# Designing a minibinder for AP complex subunit sigma

The target is AP complex subunit sigma, from Euteleostomi.

Target sequence: MQFMLLFSRQGKLRLQKWYVPLSDKERKKISRDLVQTILARKPKMCSFLEWRDLKIVYKRYASLYFCCAVEDQDNELITLEIIHRYVELLDKYFGSVCELDIIFNFEKAYFILDEFLLGGRPRRRPRRMC

Starting binder: ENYDFKAMSLEELKEFVRRQSTMILKREGKIDDALDIIAVLIKNMPISPSTKKELRKVAQKRLEELENQ

Backbone model:
Amino acid sequence: MQFMLLFSRQGKLRLQKWYVPLSDKERKKISRDLVQTILARKPKMCSFLEWRDLKIVYKRYASLYFCCAVEDQDNELITLEIIHRYVELLDKYFGSVCELDIIFNFEKAYFILDEFLLGGRPRRRPRRMC
Amino acid sequence: ENYDFKAMSLEELKEFVRRQSTMILKREGKIDDALDIIAVLIKNMPISPSTKKELRKVAQKRLEELENQ
């Protein structure tokens, strides 16, 4: 996984996590162009698209789009499952997560993501007390 | 304006947040900007975390209703 973006239906970036070394200018250009591309797609279109040299997996939950960019060797269905699991973790923590929960608690949303993904890859199993 | 949020019922707080959400959206013109301001508004209210969660849900629903008009 190269990056994950969360953005509103209007295109405002609410969370961004980058696992590749890119400059702030590159990150801003990529996120703007990709968000615009995703938002221009019709709602019935599938959760997958090819964009530059990347495979893009995205899904809308409530008012937020969740978007992952992965390489050609990565599995899109596994990536979509990663999105589903992150949403489940957010729901568990916030209780019926909405966009305002992410805005209000962005540091916790980042913490949950970092505990779930190590270097852009899911941990072998969730860390537990045992 | 002087609101005693601690003395207000949950339903009074919900109505307050609905009115504020409407006013803020009309003033800002964009839902993304309204959401940012409303997040700060609710964060600063002297009320319990569980009440803040309910008010965030109310504000989100109100803004989405207004966007669809």

Every structure and binding outcome here is predicted by computation; none is measured.

## 1. R56K

Problem: The starting binder has no reliable pose, so the contacts of its R56, in helix 3, are unknown. What does R56K do?

Solution: The variant underperforms the start in silico. It too lacks a dependable pose, so contacts offer no explanation.

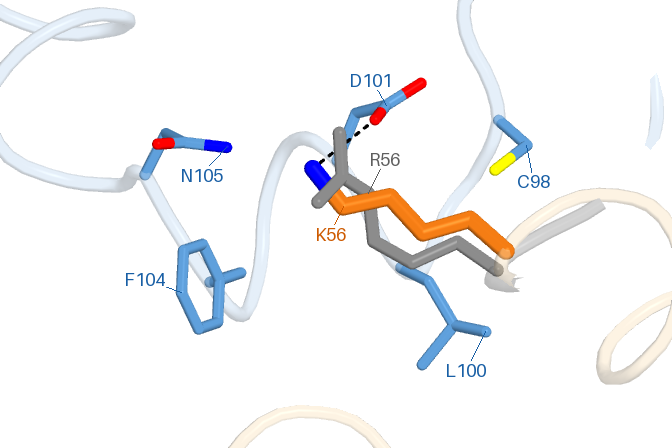
R56K near target L100, D101 and F104, with the old side chain gray, the new one orange and target residues blue. The close-ups each come from a single predicted structure, whose polar contacts are dashed; the text counts only contacts that most of the models share.

## 2. R56A+Q60E

Problem: Binder R56 and Q60, both in helix 3, have no assignable contacts. How does R56A+Q60E fare?

Solution: Predicted binding is weaker, and the start remains the baseline. The pose is still uncertain, and the mutations' effects cannot be separated.

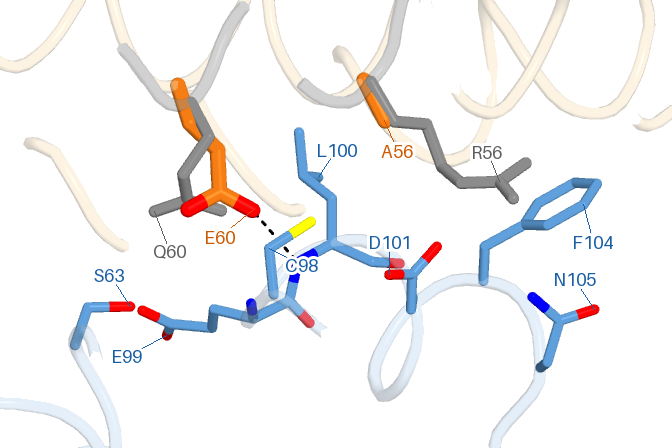
R56A+Q60E beside target C98, L100, D101 and F104.

## 3. I42M

Problem: Binder I42 sits in helix 2, its partners likewise unknown. What follows from I42M?

Solution: Predicted binding is far stronger, and this variant becomes the baseline. A credible pose appears, with binder M42 against target L100 and F104. Flexible, unbranched methionine may fit this hydrophobic patch better than isoleucine.

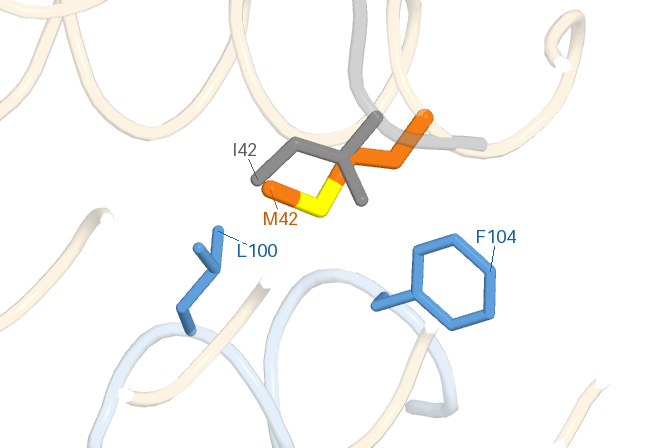
I42M with target L100 and F104.

## 4. I31M

Problem: Binder I31, in helix 2, rests against target Q10. What is the effect of I31M?

Solution: The mutation is predicted to weaken binding. Methionine only grazes target Q10, although binder K52 gains contact with target F104. Isoleucine's compact shape may suit this spot better.

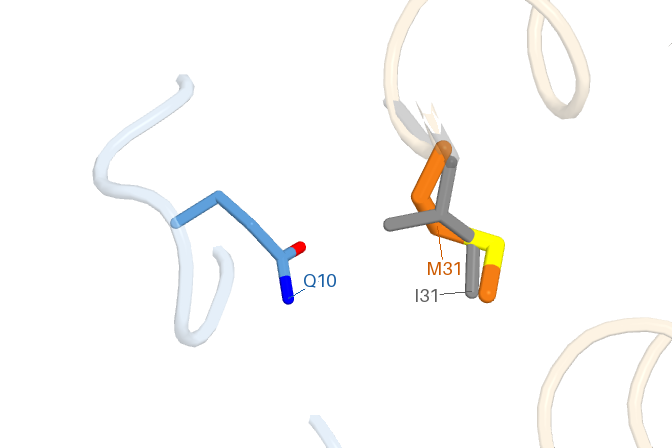
I31M beside target Q10.

## 5. Q60Y

Problem: Binder Q60 lies against target C98 and hydrogen-bonds to the backbone of target L100. How does Q60Y compare?

Solution: It underperforms the baseline by a wide margin in silico. The binder can no longer be placed reliably, perhaps because tyrosine cannot reproduce glutamine's backbone hydrogen bond.

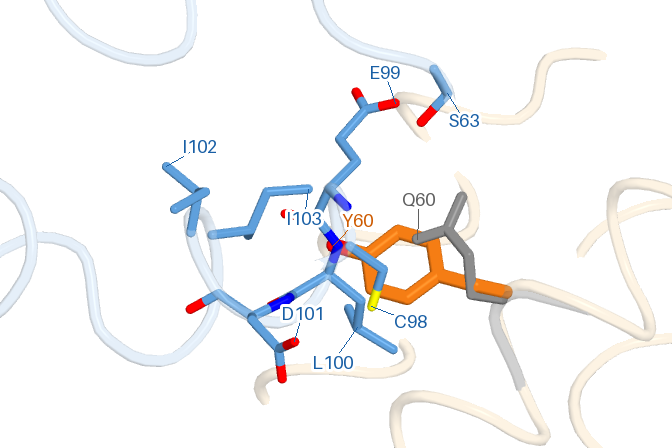
Q60Y laid onto the baseline's pose, near target S63, C98 and L100.

## 6. I31Y

Problem: What happens when I31Y puts an aromatic ring where binder I31 meets target Q10?

Solution: Predicted binding is weaker. Tyrosine keeps that contact, but binder E67 loses its salt bridge to target R9. The larger side chain may shift how the binder sits.

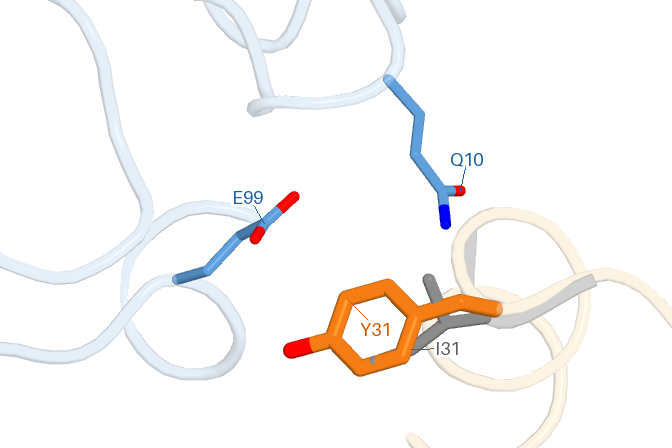
I31Y with target Q10 and E99.

## 7. K43L

Problem: Binder K43, in helix 2, leans on target F104. What does K43L change?

Solution: It is predicted to weaken binding greatly, and the pose becomes uncertain. Leucine may be a poor substitute for lysine's long carbon chain, which can touch a ring while keeping its charged tip in water.

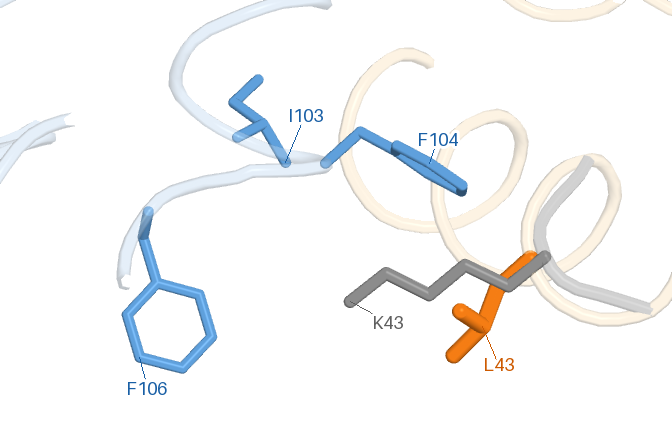
K43L near target I103, F104 and F106.

## 8. A39Q

Problem: Binder A39, in helix 2, lightly brushes target L100, I103 and F104. How does A39Q perform?

Solution: Predicted binding is much weaker, with no trustworthy pose. There is probably too little room against these hydrophobic residues for a larger, polar side chain.

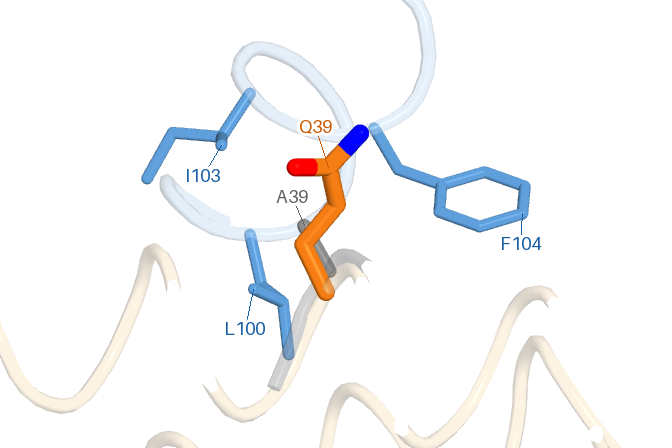
A39Q with target L100, I103 and F104.

## 9. M42Q

Problem: Binder M42 nestles against target L100 and F104. What comes of M42Q?

Solution: The variant heavily underperforms in silico and has no settled pose. Glutamine is about as long as methionine but polar, which suggests that length alone does not satisfy this patch.

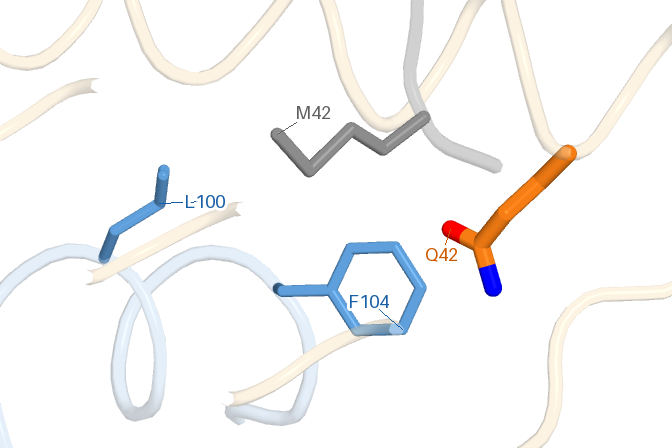
M42Q laid onto the baseline's pose, beside target L100 and F104.

## 10. L35V+R56M

Problem: Binder L35, in helix 2, touches target E99, L100 and I103. Binder R56 lies across target L100 and F104 and forms a salt bridge with D101. What does L35V+R56M do?

Solution: The pair is predicted to weaken binding sharply, leaving no dependable pose. Valine's shorter reach could contribute, but neither mutation is tested alone.

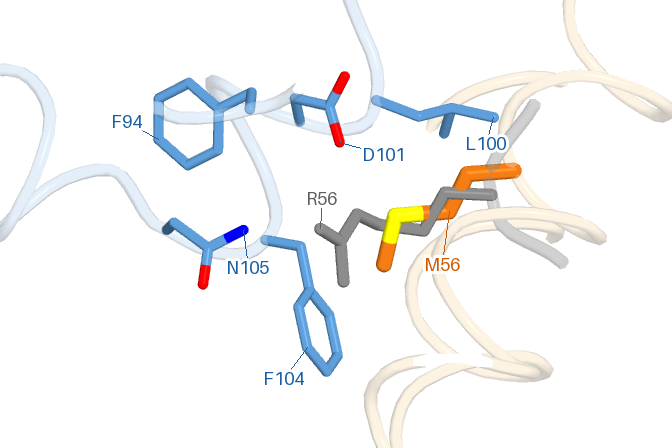
R56M near target L100, D101 and F104.

## 11. D32S+K53R

Problem: Binder D32, in helix 2, hydrogen-bonds to target S8, touches K12, makes a salt bridge and a backbone hydrogen bond with R14, and lies near the target's like-charged E99. Binder K53, in helix 3, hydrogen-bonds to the backbone of target Y93 and touches F94. How does D32S+K53R fare?

Solution: It outperforms the baseline in silico, and both mutations are kept. Binder S32 retains the contact with target K12 and the backbone bond to R14, while binder R53 only skims target Y93 and F94. Binder D33 gains a salt bridge to target K12, and binder E67 loses a hydrogen bond to target Q10. Less repulsion from target E99 may help, but this variant cannot apportion credit.

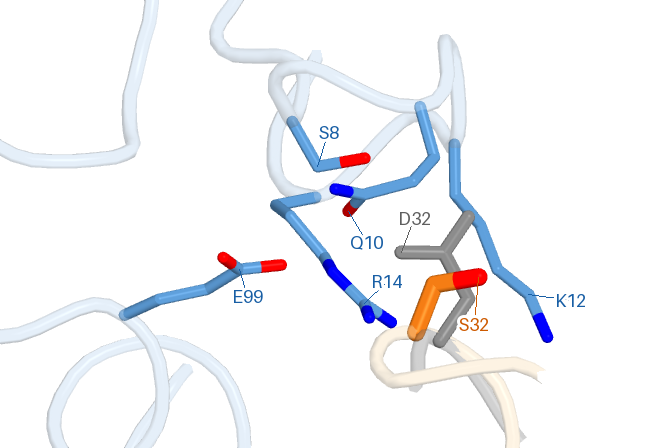
D32S among target S8, K12, R14 and E99.

## 12. R56I

Problem: Binder R56 still contacts target L100 and F104 and pairs with the charge of D101. What is the result of R56I?

Solution: Predicted binding is stronger, and R56I joins the baseline. Isoleucine touches all three residues without the salt bridge, while binder A39 loses contact with target I103. A branched hydrophobic side chain may fit best here, though lysine, alanine and methionine appear only in other backgrounds.

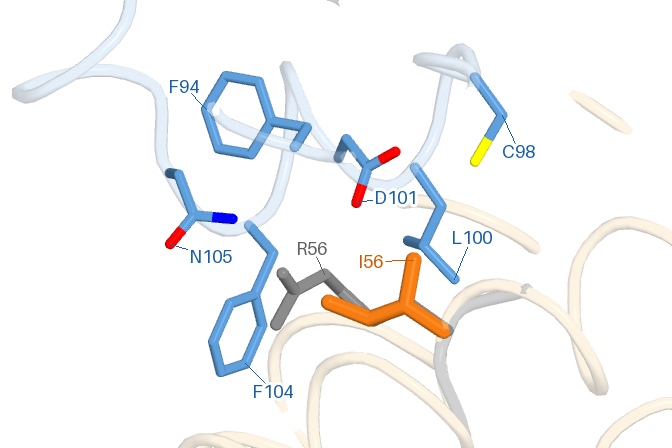
R56I with target F94, L100, D101 and F104.

## 13. M42W

Problem: In this baseline, binder M42 rests on target F104. How does M42W compare?

Solution: Predicted binding is far weaker. Tryptophan still meets target F104, but binder K43 no longer does. Binder K30 and S32 make new contacts with target Q10, and S32 also hydrogen-bonds to target E99. The bulky ring plausibly nudges the binder into a poorer fit.

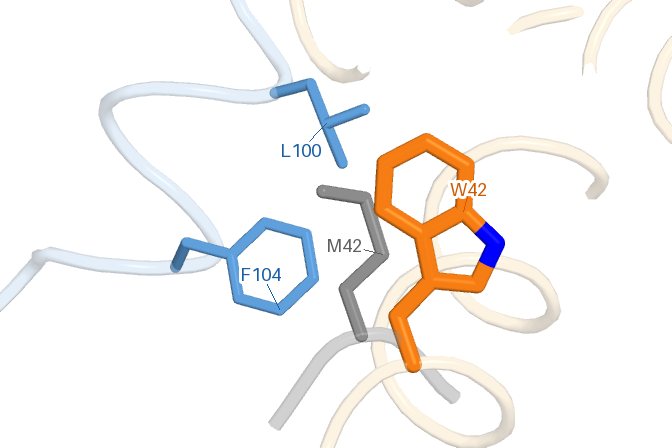
M42W beside target L100 and F104.

## 14. Q60Y

Problem: Binder Q60 still touches target C98 and bonds to the backbone of L100. What does Q60Y do in the present baseline?

Solution: It again underperforms severely in silico. Tyrosine stays against target C98 but hydrogen-bonds to target S63 instead of L100, suggesting that the backbone bond is hard to replace.

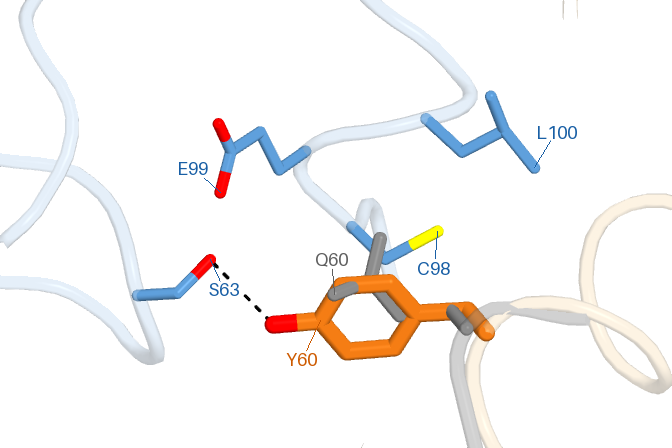
Q60Y with target S63, C98 and L100.

## 15. R53K

Problem: Binder R53 now makes no lasting target contact. What happens when R53K restores lysine?

Solution: The reversal is predicted to weaken binding greatly, even though lysine regains the backbone hydrogen bond to target Y93 and contact with F94. Arginine therefore matters in this background, but the contacts do not explain why.

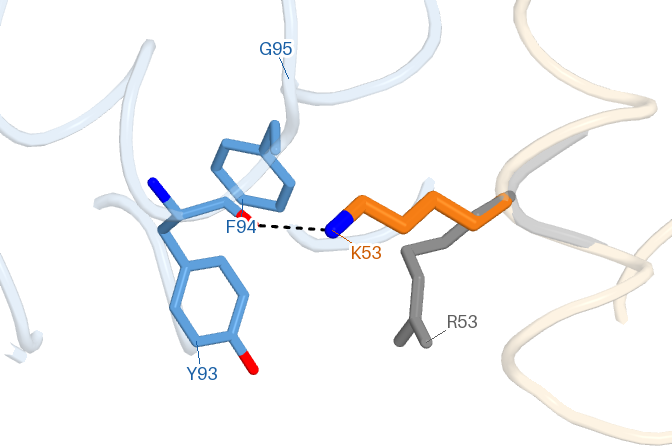
R53K near target Y93, F94 and G95.

## 16. E11D

Problem: Binder E11, in helix 1, has no consistent partner on the target. How does E11D perform?

Solution: Predicted binding is about the same, and the baseline stays. Aspartate also makes no stable contact, so shortening this acidic side chain probably matters little to the interface.

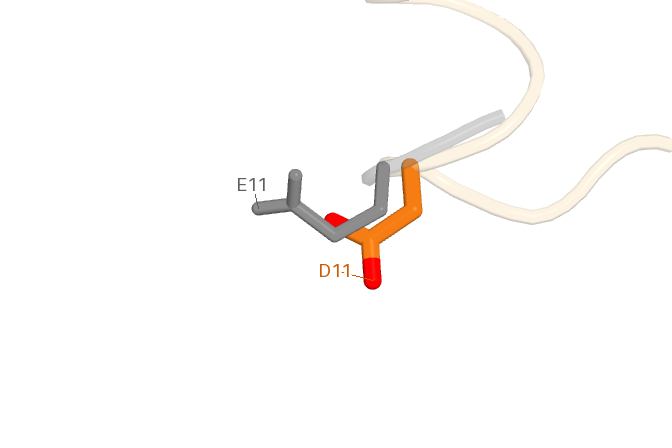
E11D, with no target residue close enough to draw.

## 17. R53K+Q60Y

Problem: Binder R53 lacks a regular partner, while binder Q60 engages target C98 and the L100 backbone. What does R53K+Q60Y yield?

Solution: Predicted binding is much weaker, and no reliable pose emerges. This agrees with each mutation's separate result.

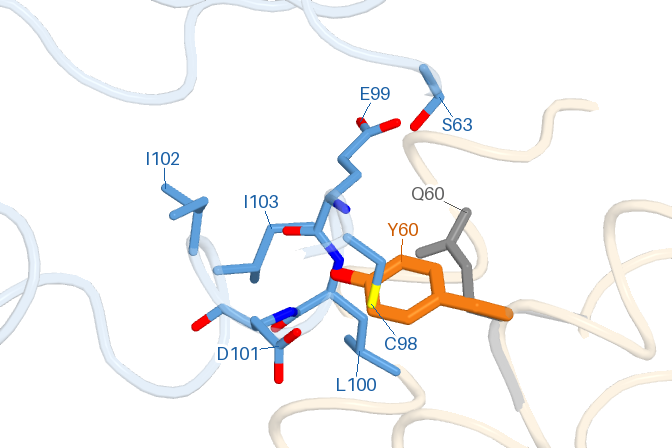
Q60Y laid onto the baseline's pose, beside target S63, C98 and L100.

## The resulting design

The best design carries D32S+I42M+K53R+R56I. It far outperforms the start in silico and has a confidently predicted interface.

Final binder: ENYDFKAMSLEELKEFVRRQSTMILKREGKISDALDIIAVLMKNMPISPSTKRELIKVAQKRLEELENQ

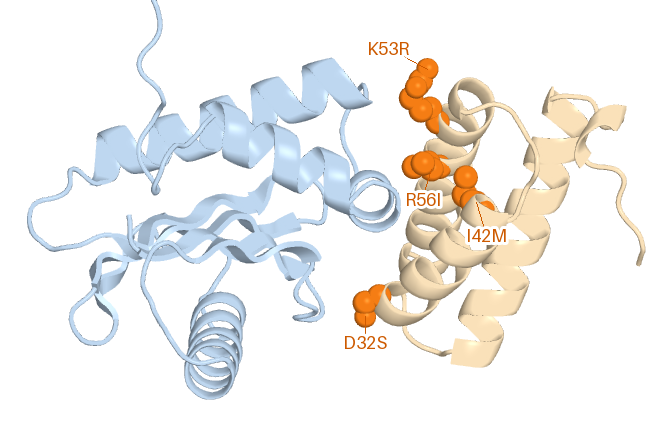
The final complex, with the target pale blue, the binder pale orange and side chains that differ from the start as orange spheres.

## What does this target want from a binder?

The predictions favor covering the target's hydrophobic L100, I103 and F104 with binder helices 2 and 3. Binder L35, M42 and I56 supply nonpolar packing, and K43 and K52 also lie against target F104. Shape appears to matter: methionine is preferred at binder position 42, isoleucine at 56 and small alanine at 39.

Polar contacts surround this patch. Binder Q60 hydrogen-bonds to the target's L100 backbone, and binder K57 reaches the backbone of target G95 and S96 and the charge of D101. Acidic binder residues meet the target's basic ones: D33 pairs with target K12, D36 with target K12 and R14, and E67 with target R9. Arginine is favored at binder position 53 for unclear reasons, while the value of serine at 32 is never isolated.

The predictions argue against polar or very bulky residues at binder position 42, glutamine at 39, leucine at 43, tyrosine at 60, and methionine or tyrosine in place of I31.